# Designing a minibinder against a bacterial phosphocarrier protein

A protein surface that mixes hydrophobic and charged groups poses a chemical problem: a binder must cover the nonpolar side chains without stripping water from charges that then have no partner. The phosphocarrier protein of [Clostridium] aminophilum presents such a site, with isoleucine and valines lying among histidine, serine, arginine and aspartate residues.

Target sequence: MVTRELTLRNPDGLHIHPSRVLVELVKSHRCSCRLEFKGRDVRMDCVVSLVSQDIRCGDPFLLICDGDDEMEALESITEAVQSGLGDRIDVPSM

Starting minibinder, 76 residues: NSEEKRKLFLKIIYSVLEKLENGEDEAEIVAKIKDDDVRIMYELAFLLIKKYKKEGKSEKEIIELVVDFLERRFPF

Backbone model:
Amino acid sequence: MVTRELTLRNPDGLHIHPSRVLVELVKSHRCSCRLEFKGRDVRMDCVVSLVSQDIRCGDPFLLICDGDDEMEALESITEAVQSGLGDRIDVPSM
Amino acid sequence: NSEEKRKLFLKIIYSVLEKLENGEDEAEIVAKIKDDDVRIMYELAFLLIKKYKKEGKSEKEIIELVVDFLERRFPF
Repeated sequence: MVTRELTLRNPDGLHIHPSRVLVELVKSHRCSCRLEFKGRDVRMDCVVSLVSQDIRCGDPFLLICDGDDEMEALESITEAVQSGLGDRIDVPSM
Repeated sequence: NSEEKRKLFLKIIYSVLEKLENGEDEAEIVAKIKDDDVRIMYELAFLLIKKYKKEGKSEKEIIELVVDFLERRFPF
């Protein structure tokens, strides 16, 4: 099991489009992925679970990957989140 | 436009309120919806309405909260 704290960069938050991107990415891996947000465990393989959390731009969350390709999943999801999950972000990643 | 989008959300919310009052099966209702966005709107409405009812919120408060939530999550 591996974890990493990430910060959402999407100006409109984790709305339906970035949530779909994240779900598809998670499903492409052979591990269990979830996030922890404000003390709540959130499934990352379900769009409704992600959209319902009201995660906004600048909000931190803990990414948790546990399984066969957990390190690859951690790095792939990190890169996708930092790149805006298909949304245009206002400020380049530093 | 935003007026048409708000009317759609209200229609969905009132439909979900009626279906919950009648004890209808959410999974069966959602399974019949072909449009992916509309299906997710129904799923979110079911989730939020059940949550707010459990919290003791009034129907008026529930409708306002769910409409505002849906508007922020479908920003087109």

Every structure here, and every gain, loss or tie, is a computed estimate rather than a measurement.

In the starting model, binder helix 3 lays Ile40, Glu43 and Leu44 across target Ile16, Val47, Val48, Val51 and Ser52, while its Asp36 and Asp37 pair with target Arg20. Helix 4 contributes Phe69, Arg72 and Arg73, and the following loop adds Phe74 and Pro75. Each variant carries one or two swaps in the binder and is compared with the reference, the best design up to that point.

## 1. D37N and L44H

Calculations indicate that D37N with L44H strongly disfavors complex formation. In the reference, binder Asp37 forms a salt bridge with target Arg20, and binder Leu44 rests against target Val48, Val51 and Ser52. The variant cannot be placed reliably on the target. A polar imidazole among valines is a plausible cause, but its effect cannot be separated from that of the lost charge. Neither swap is kept.

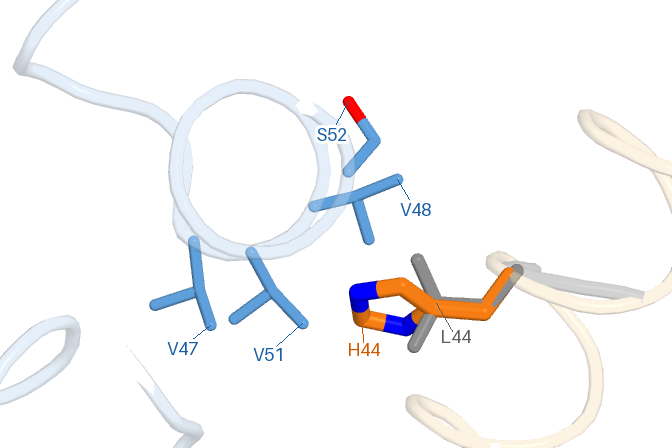
L44H is laid onto the reference pose near target Val47, Val48, Val51 and Ser52, with the old side chain gray, the new one orange and target residues blue. Throughout, dashed lines are the polar contacts of just the one model drawn; the text follows the consensus of the predictions, so the two can differ.

## 2. L47F

In predicted binding, L47F is a large step backward. Leu47, on binder helix 3, only grazes target Val48 and Ser52, and with phenylalanine there no dependable binding arrangement emerges. Light contact need not mean spare room: the rigid ring may be too bulky for this edge of the interface. The reference stands.

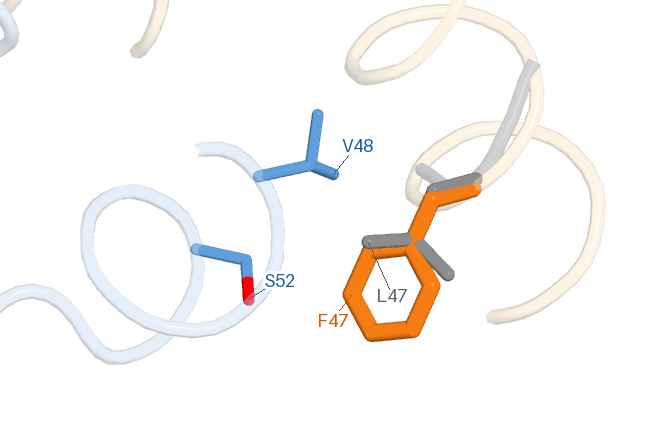
L47F is shown beside target Val48 and Ser52.

## 3. I40F

The binder carrying I40F is predicted to fall far short of the reference. Its original Ile40 nestles against target Ile16 and Val47, whereas the variant has no well-defined position on the target. Both side chains are hydrophobic, so the likely difficulty is shape, with a broad ring failing to fit where a compact branched group does. Ile40 stays.

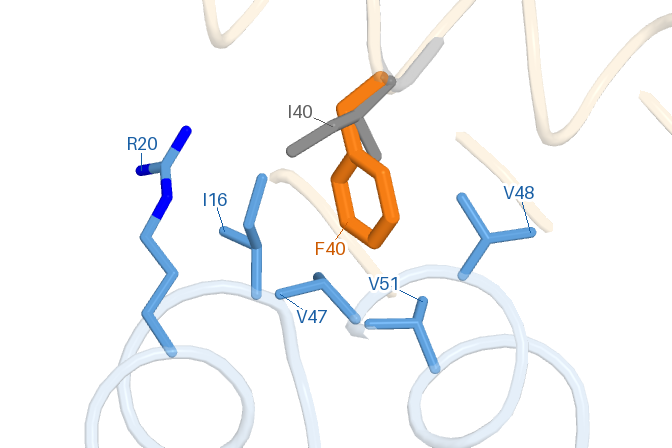
I40F is laid onto the reference pose among target Ile16, Arg20, Val47, Val48 and Val51.

## 4. L47I and K51Q

The computed effect of L47I with K51Q is an improvement in binding. Binder Ile47 still brushes target Val48 but no longer reaches Ser52, and binder position 51 makes no lasting contact as either lysine or glutamine. Elsewhere, binder Phe69 loses its contact with target Val51. These contacts do not explain the gain, and neither swap can be credited alone. Both enter the new reference.

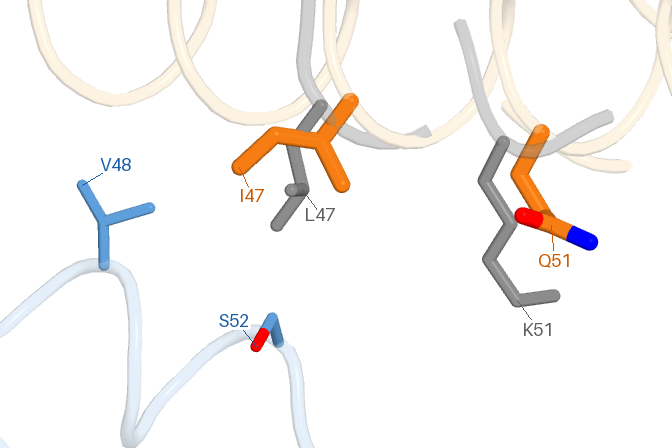
L47I and K51Q are shown with target Val48 and Ser52.

## 5. F69L

Calculations indicate that F69L disfavors complex formation. Phe69, on binder helix 4, lies against target Ser52, while the leucine meets target Asp54 instead. Binder Ile40 gains contact with target Val48, evidently without making up the difference. A smaller aliphatic group beside a carboxylate may cover this surface less well than the ring does. Phe69 is retained.

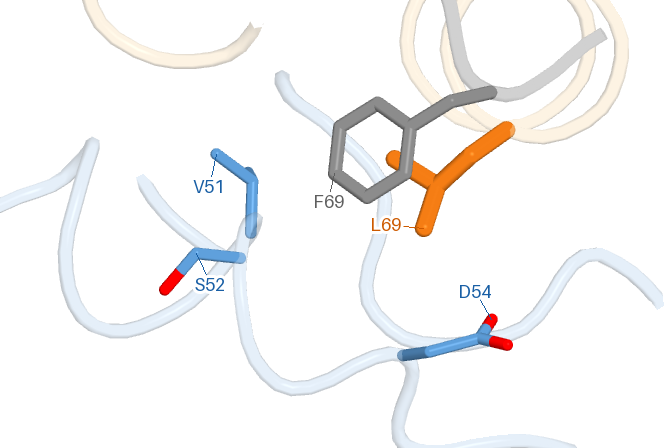
F69L is shown near target Val51, Ser52 and Asp54.

## 6. E26P and D37L

For modelled binding, E26P with D37L is a step backward. Position 26, in binder helix 2, has no steady contact before or after. Binder position 37 trades its salt bridge with target Arg20 for glancing contacts with Ile16 and Arg20, and binder Ile40 loses target Val47. The cost could come from these changes or from proline, which lacks the amide hydrogen used in helical hydrogen bonds. Both swaps are dropped.

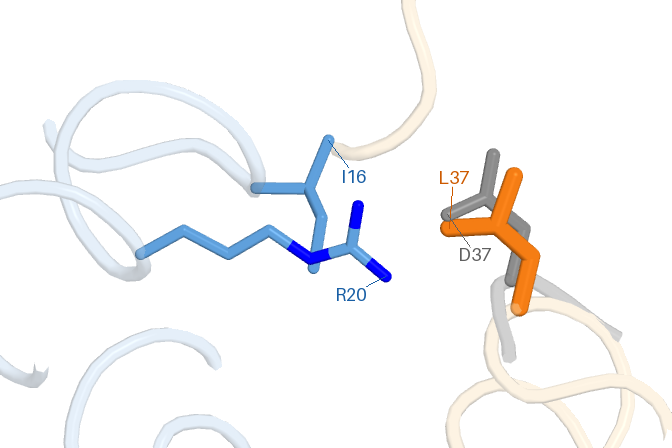
D37L is shown with target Ile16 and Arg20.

## 7. F74M

With F74M, the binder is expected to underperform the reference. Phe74, in the loop after binder helix 4, leans on target Ile16, but the methionine variant yields no trustworthy model of the complex. A flexible chain may be a poor substitute for a flat, rigid packing surface. The reference is unchanged.

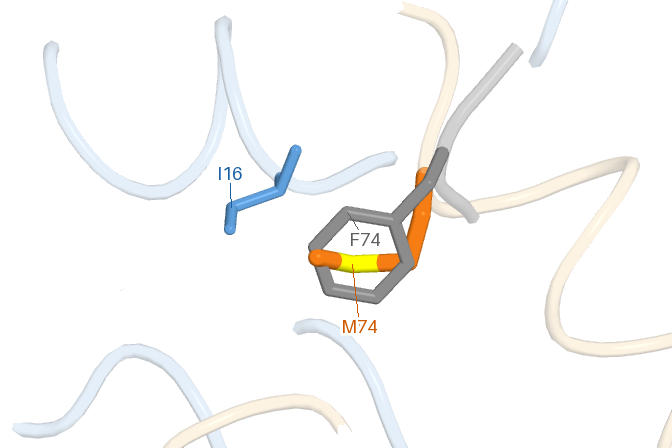
F74M is shown beside target Ile16.

## 8. R73A

The predicted effect of R73A is a large improvement. Arg73, on binder helix 4, looks well engaged: it touches target Val51, hydrogen-bonds to that residue's backbone and forms a salt bridge with target Asp54. Alanine gives up all of these, keeping only the main-chain hydrogen bond to the backbone of target Ile16.

Its neighbors also adjust. Binder Phe69 gains target Val51 and Asp54, and binder Ile40 shifts from target Val47 to Val48. A reasonable inference is that burying the long, charged arginine costs more than its contacts repay, whereas a methyl group lets the surrounding side chains settle. This variant becomes the reference.

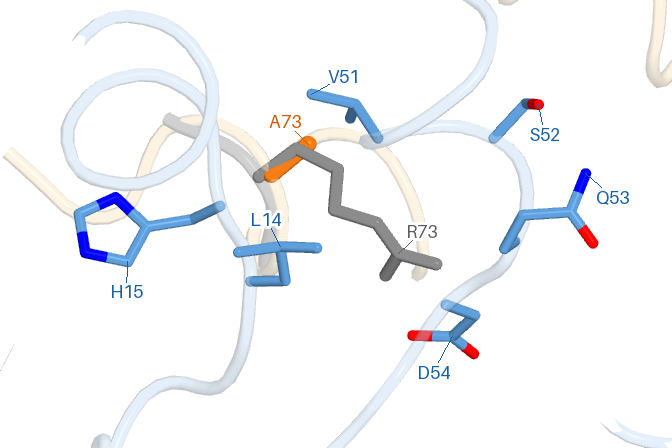
R73A is shown among target Leu14, His15, Val51, Ser52, Gln53 and Asp54.

## 9. S15D

By calculation, S15D disfavors complex formation. Position 15, in binder helix 1, makes no persistent contact with the target as either residue, so the interface offers no explanation. Aspartate is a poor helix former and might unsettle the binder itself. Ser15 stays.

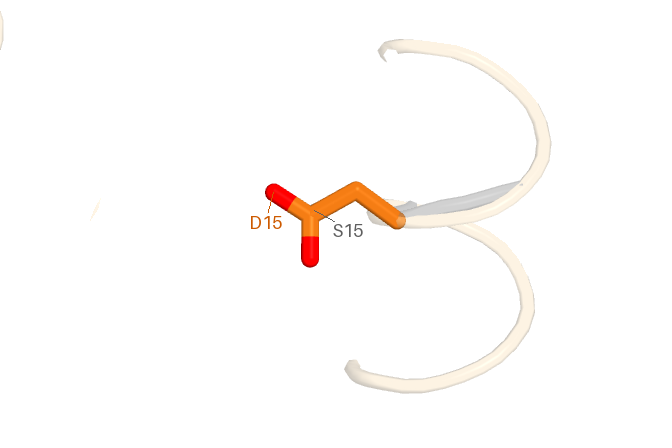
S15D is shown with the old binder laid onto the new pose and no target residue close enough to draw.

## 10. L48K

In predicted binding, L48K improves on the reference. Leu48, on binder helix 3, has no steady partner on the target, but lysine donates a hydrogen bond to the backbone of target Ser52. Binder Leu44 also gains contact with target Val48, as does binder Ile47 with target Ser52. The long side chain may tether this part of the helix by reaching a carbonyl oxygen, which leucine cannot hydrogen-bond to. The swap joins the reference.

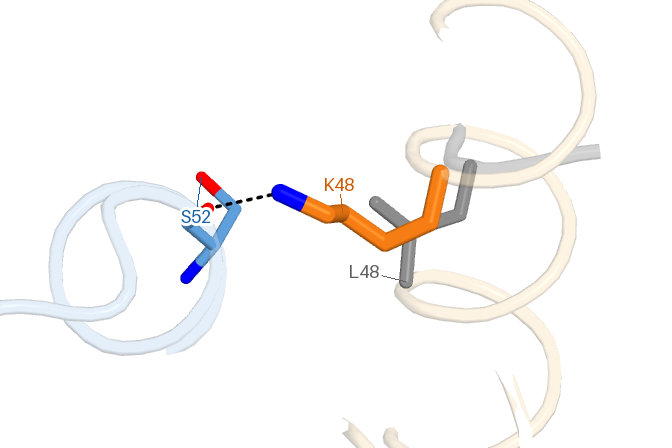
L48K is shown beside target Ser52.

## 11. L44M and F74W

The binder carrying L44M and F74W is predicted to bind far less well than the reference. Its Met44 keeps target Val48 and Val51 but loses Ser52. Its Trp74 meets target Ile16 as phenylalanine does, and its Pro75 gains target Asp12. Methionine may fit less snugly, or the larger indole may displace the loop; the pair does not reveal which matters. Neither is kept.

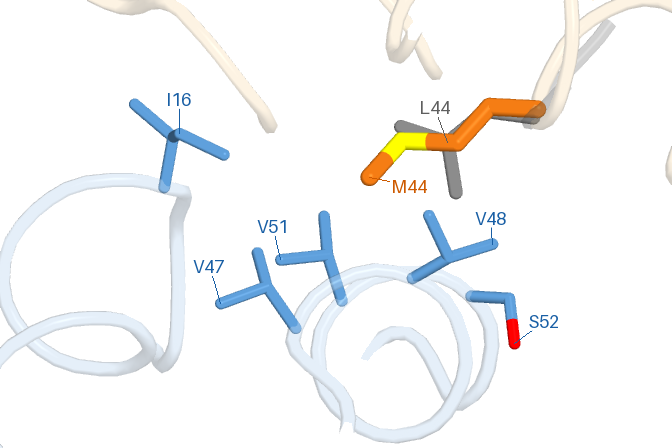
L44M is shown among target Ile16, Val47, Val48, Val51 and Ser52.

## 12. F74G

The computed effect of F74G is a large reduction in binding. Without its ring, binder position 74 scarcely reaches target Ile16. Binder Pro75 moves from target His15 to Ile16, while binder Phe69 and Arg72 lose their packing against target Ser52 and Arg56, respectively. The ring therefore seems both to cover Ile16 and to hold its own neighbors in place. Phe74 remains.

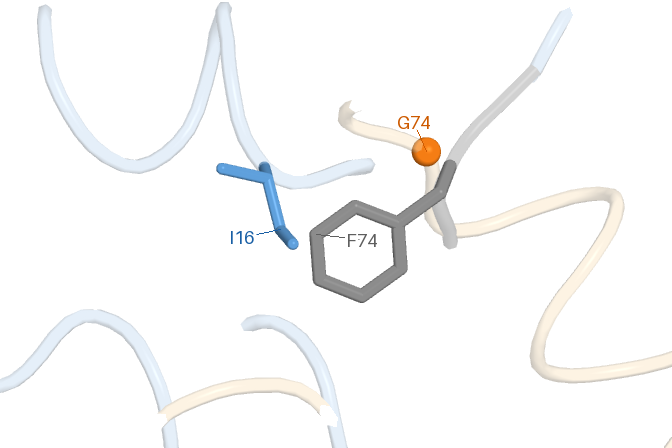
F74G is shown next to target Ile16.

## 13. D37E

Calculations indicate that D37E is roughly neutral toward complex formation. Binder Asp37 pairs with target Arg20, whereas the longer glutamate finds no lasting partner. This salt bridge thus appears to be worth little, at least while the negative charge remains, as is common for ion pairs that compete with water. The reference keeps Asp37.

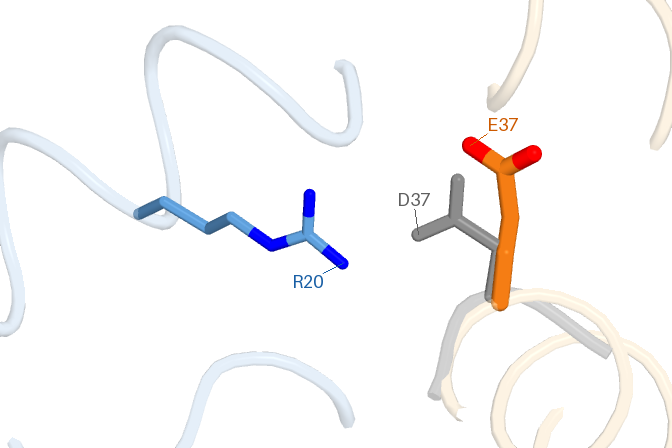
D37E is shown with target Arg20.

## 14. F69T

In modelled binding, F69T is a step backward. Binder Phe69 now spans target Val51, Ser52 and Asp54, and threonine holds none of them. Target Ser52 gains packing from binder Lys48 but loses it from binder Ile47. As with leucine, a smaller side chain seems unable to replace the broad face of the ring. The swap is dropped.

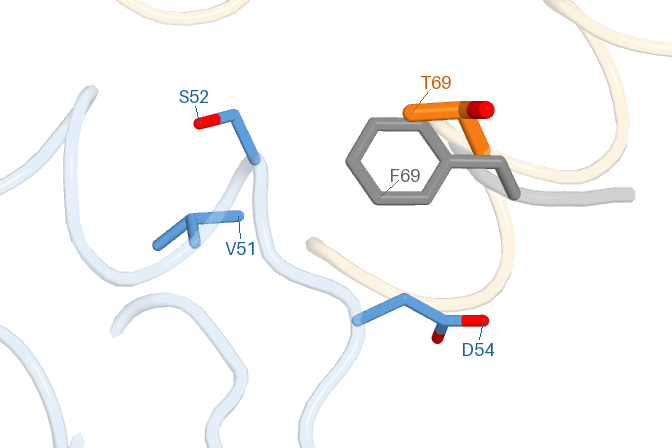
F69T is shown near target Val51, Ser52 and Asp54.

## 15. L44K

With L44K, the binder is expected to underperform the reference by a wide margin. Its Leu44 sits against target Val48, Val51 and Ser52, and with lysine there no convincing complex is found. Burying a charge against valines is the probable cost, which also fits the earlier loss involving histidine. The residue that helps at binder position 48 is thus harmful just one helical turn away. Leu44 stays.

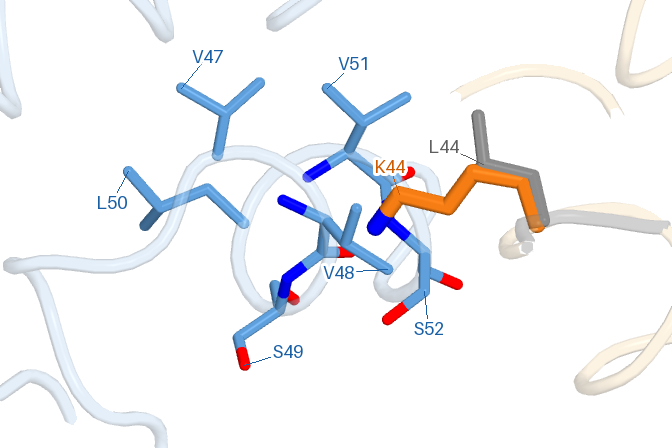
L44K is laid onto the reference pose beside target Val47, Val48, Ser49, Leu50, Val51 and Ser52.

## 16. E43Q

The predicted effect of E43Q is about neutral. At this position on binder helix 3, glutamate and glutamine both lie against target Val48. The contact probably depends on their shared shape and methylene groups more than on charge. The reference retains Glu43.

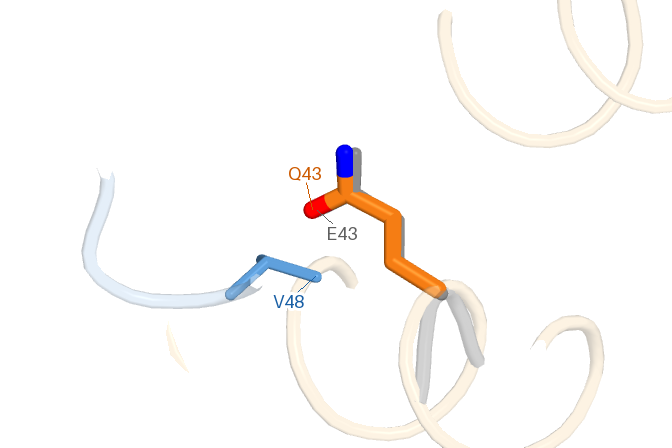
E43Q is shown beside target Val48.

## 17. F74Y

Calculations indicate that F74Y makes little difference to complex formation. Binder Tyr74 rests on target Ile16 just as phenylalanine does. Taken with the methionine and glycine variants, this suggests that the six-membered ring is the useful feature and the hydroxyl is merely tolerated. The reference is unchanged.

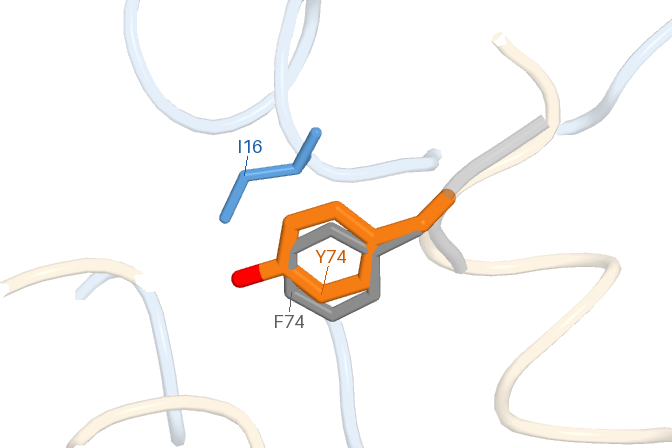
F74Y is shown with target Ile16.

## 18. A73E

In predicted binding, A73E is a large step backward. Binder Ala73 shares a backbone hydrogen bond with target Ile16, but the glutamate variant cannot be positioned with any certainty. It likely brings bulk and charge back into a confined space, and may also be repelled by target Asp54. Ala73 is retained.

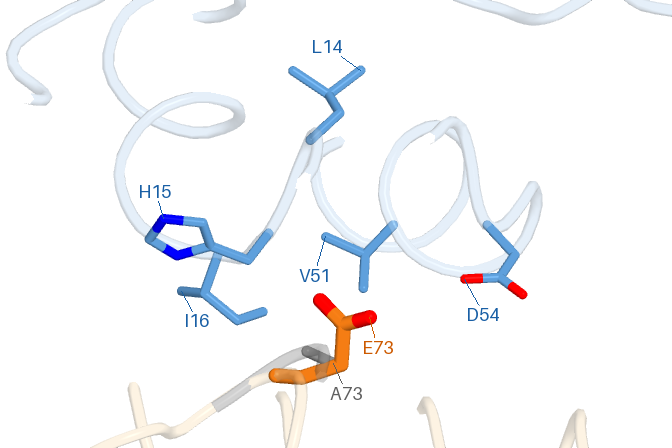
A73E is shown among target Leu14, His15, Ile16, Val51 and Asp54.

## 19. A73D and F74M

The binder carrying A73D and F74M is predicted to fall far below the reference. Both original residues engage target Ile16, one by its backbone and one by its ring, and the variant has no reliable bound arrangement. F74M is unfavorable by itself in an earlier reference, and aspartate may share glutamate's difficulty, but their shares of this loss are unknown. Neither swap is kept.

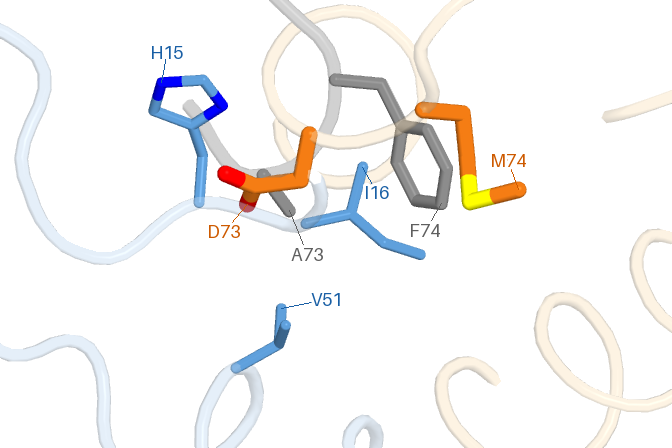
A73D and F74M are shown with target His15, Ile16 and Val51.

## The resulting design

The best design is variant 10, which carries L47I, L48K, K51Q and R73A. It is predicted to bind far better than the starting design, and its interface is modelled with confidence.

Final sequence: NSEEKRKLFLKIIYSVLEKLENGEDEAEIVAKIKDDDVRIMYELAFIKIKQYKKEGKSEKEIIELVVDFLERAFPF

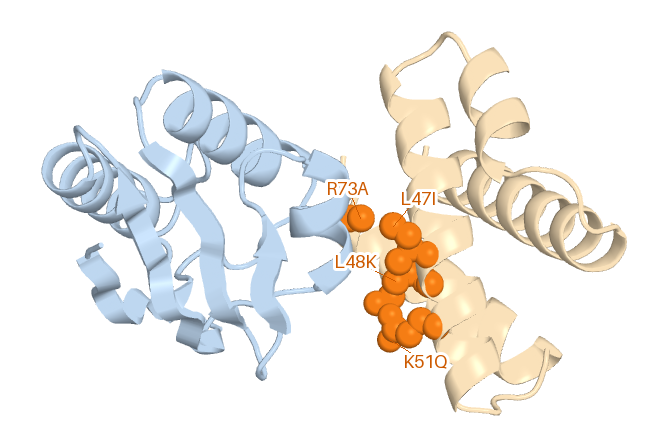
The whole final complex is shown with the target pale blue, the binder pale orange and the side chains that differ from the start as orange spheres.

## What this target wants from a binder

The predictions favor branched aliphatic residues at the center of the interface, with binder Ile40 and Leu44 covering target Ile16, Val48, Val51 and Ser52. Aromatic rings complete the cover: binder Phe69 over target Val51, Ser52 and Asp54, and phenylalanine or tyrosine at binder position 74 against target Ile16. At binder position 73, where the two backbones meet, small, uncharged alanine is strongly preferred to arginine or glutamate.

At the rim, the predictions favor binder Lys48 reaching the backbone of target Ser52, and binder Ile47 with Gln51, a benefit seen only as a pair. The charge at binder position 43 and the salt bridge from position 37 appear to matter little. The computed results argue against phenylalanine at binder positions 40 and 47, charge at 44 and 73, loss of the ring at 69 or 74, and aspartate at 15.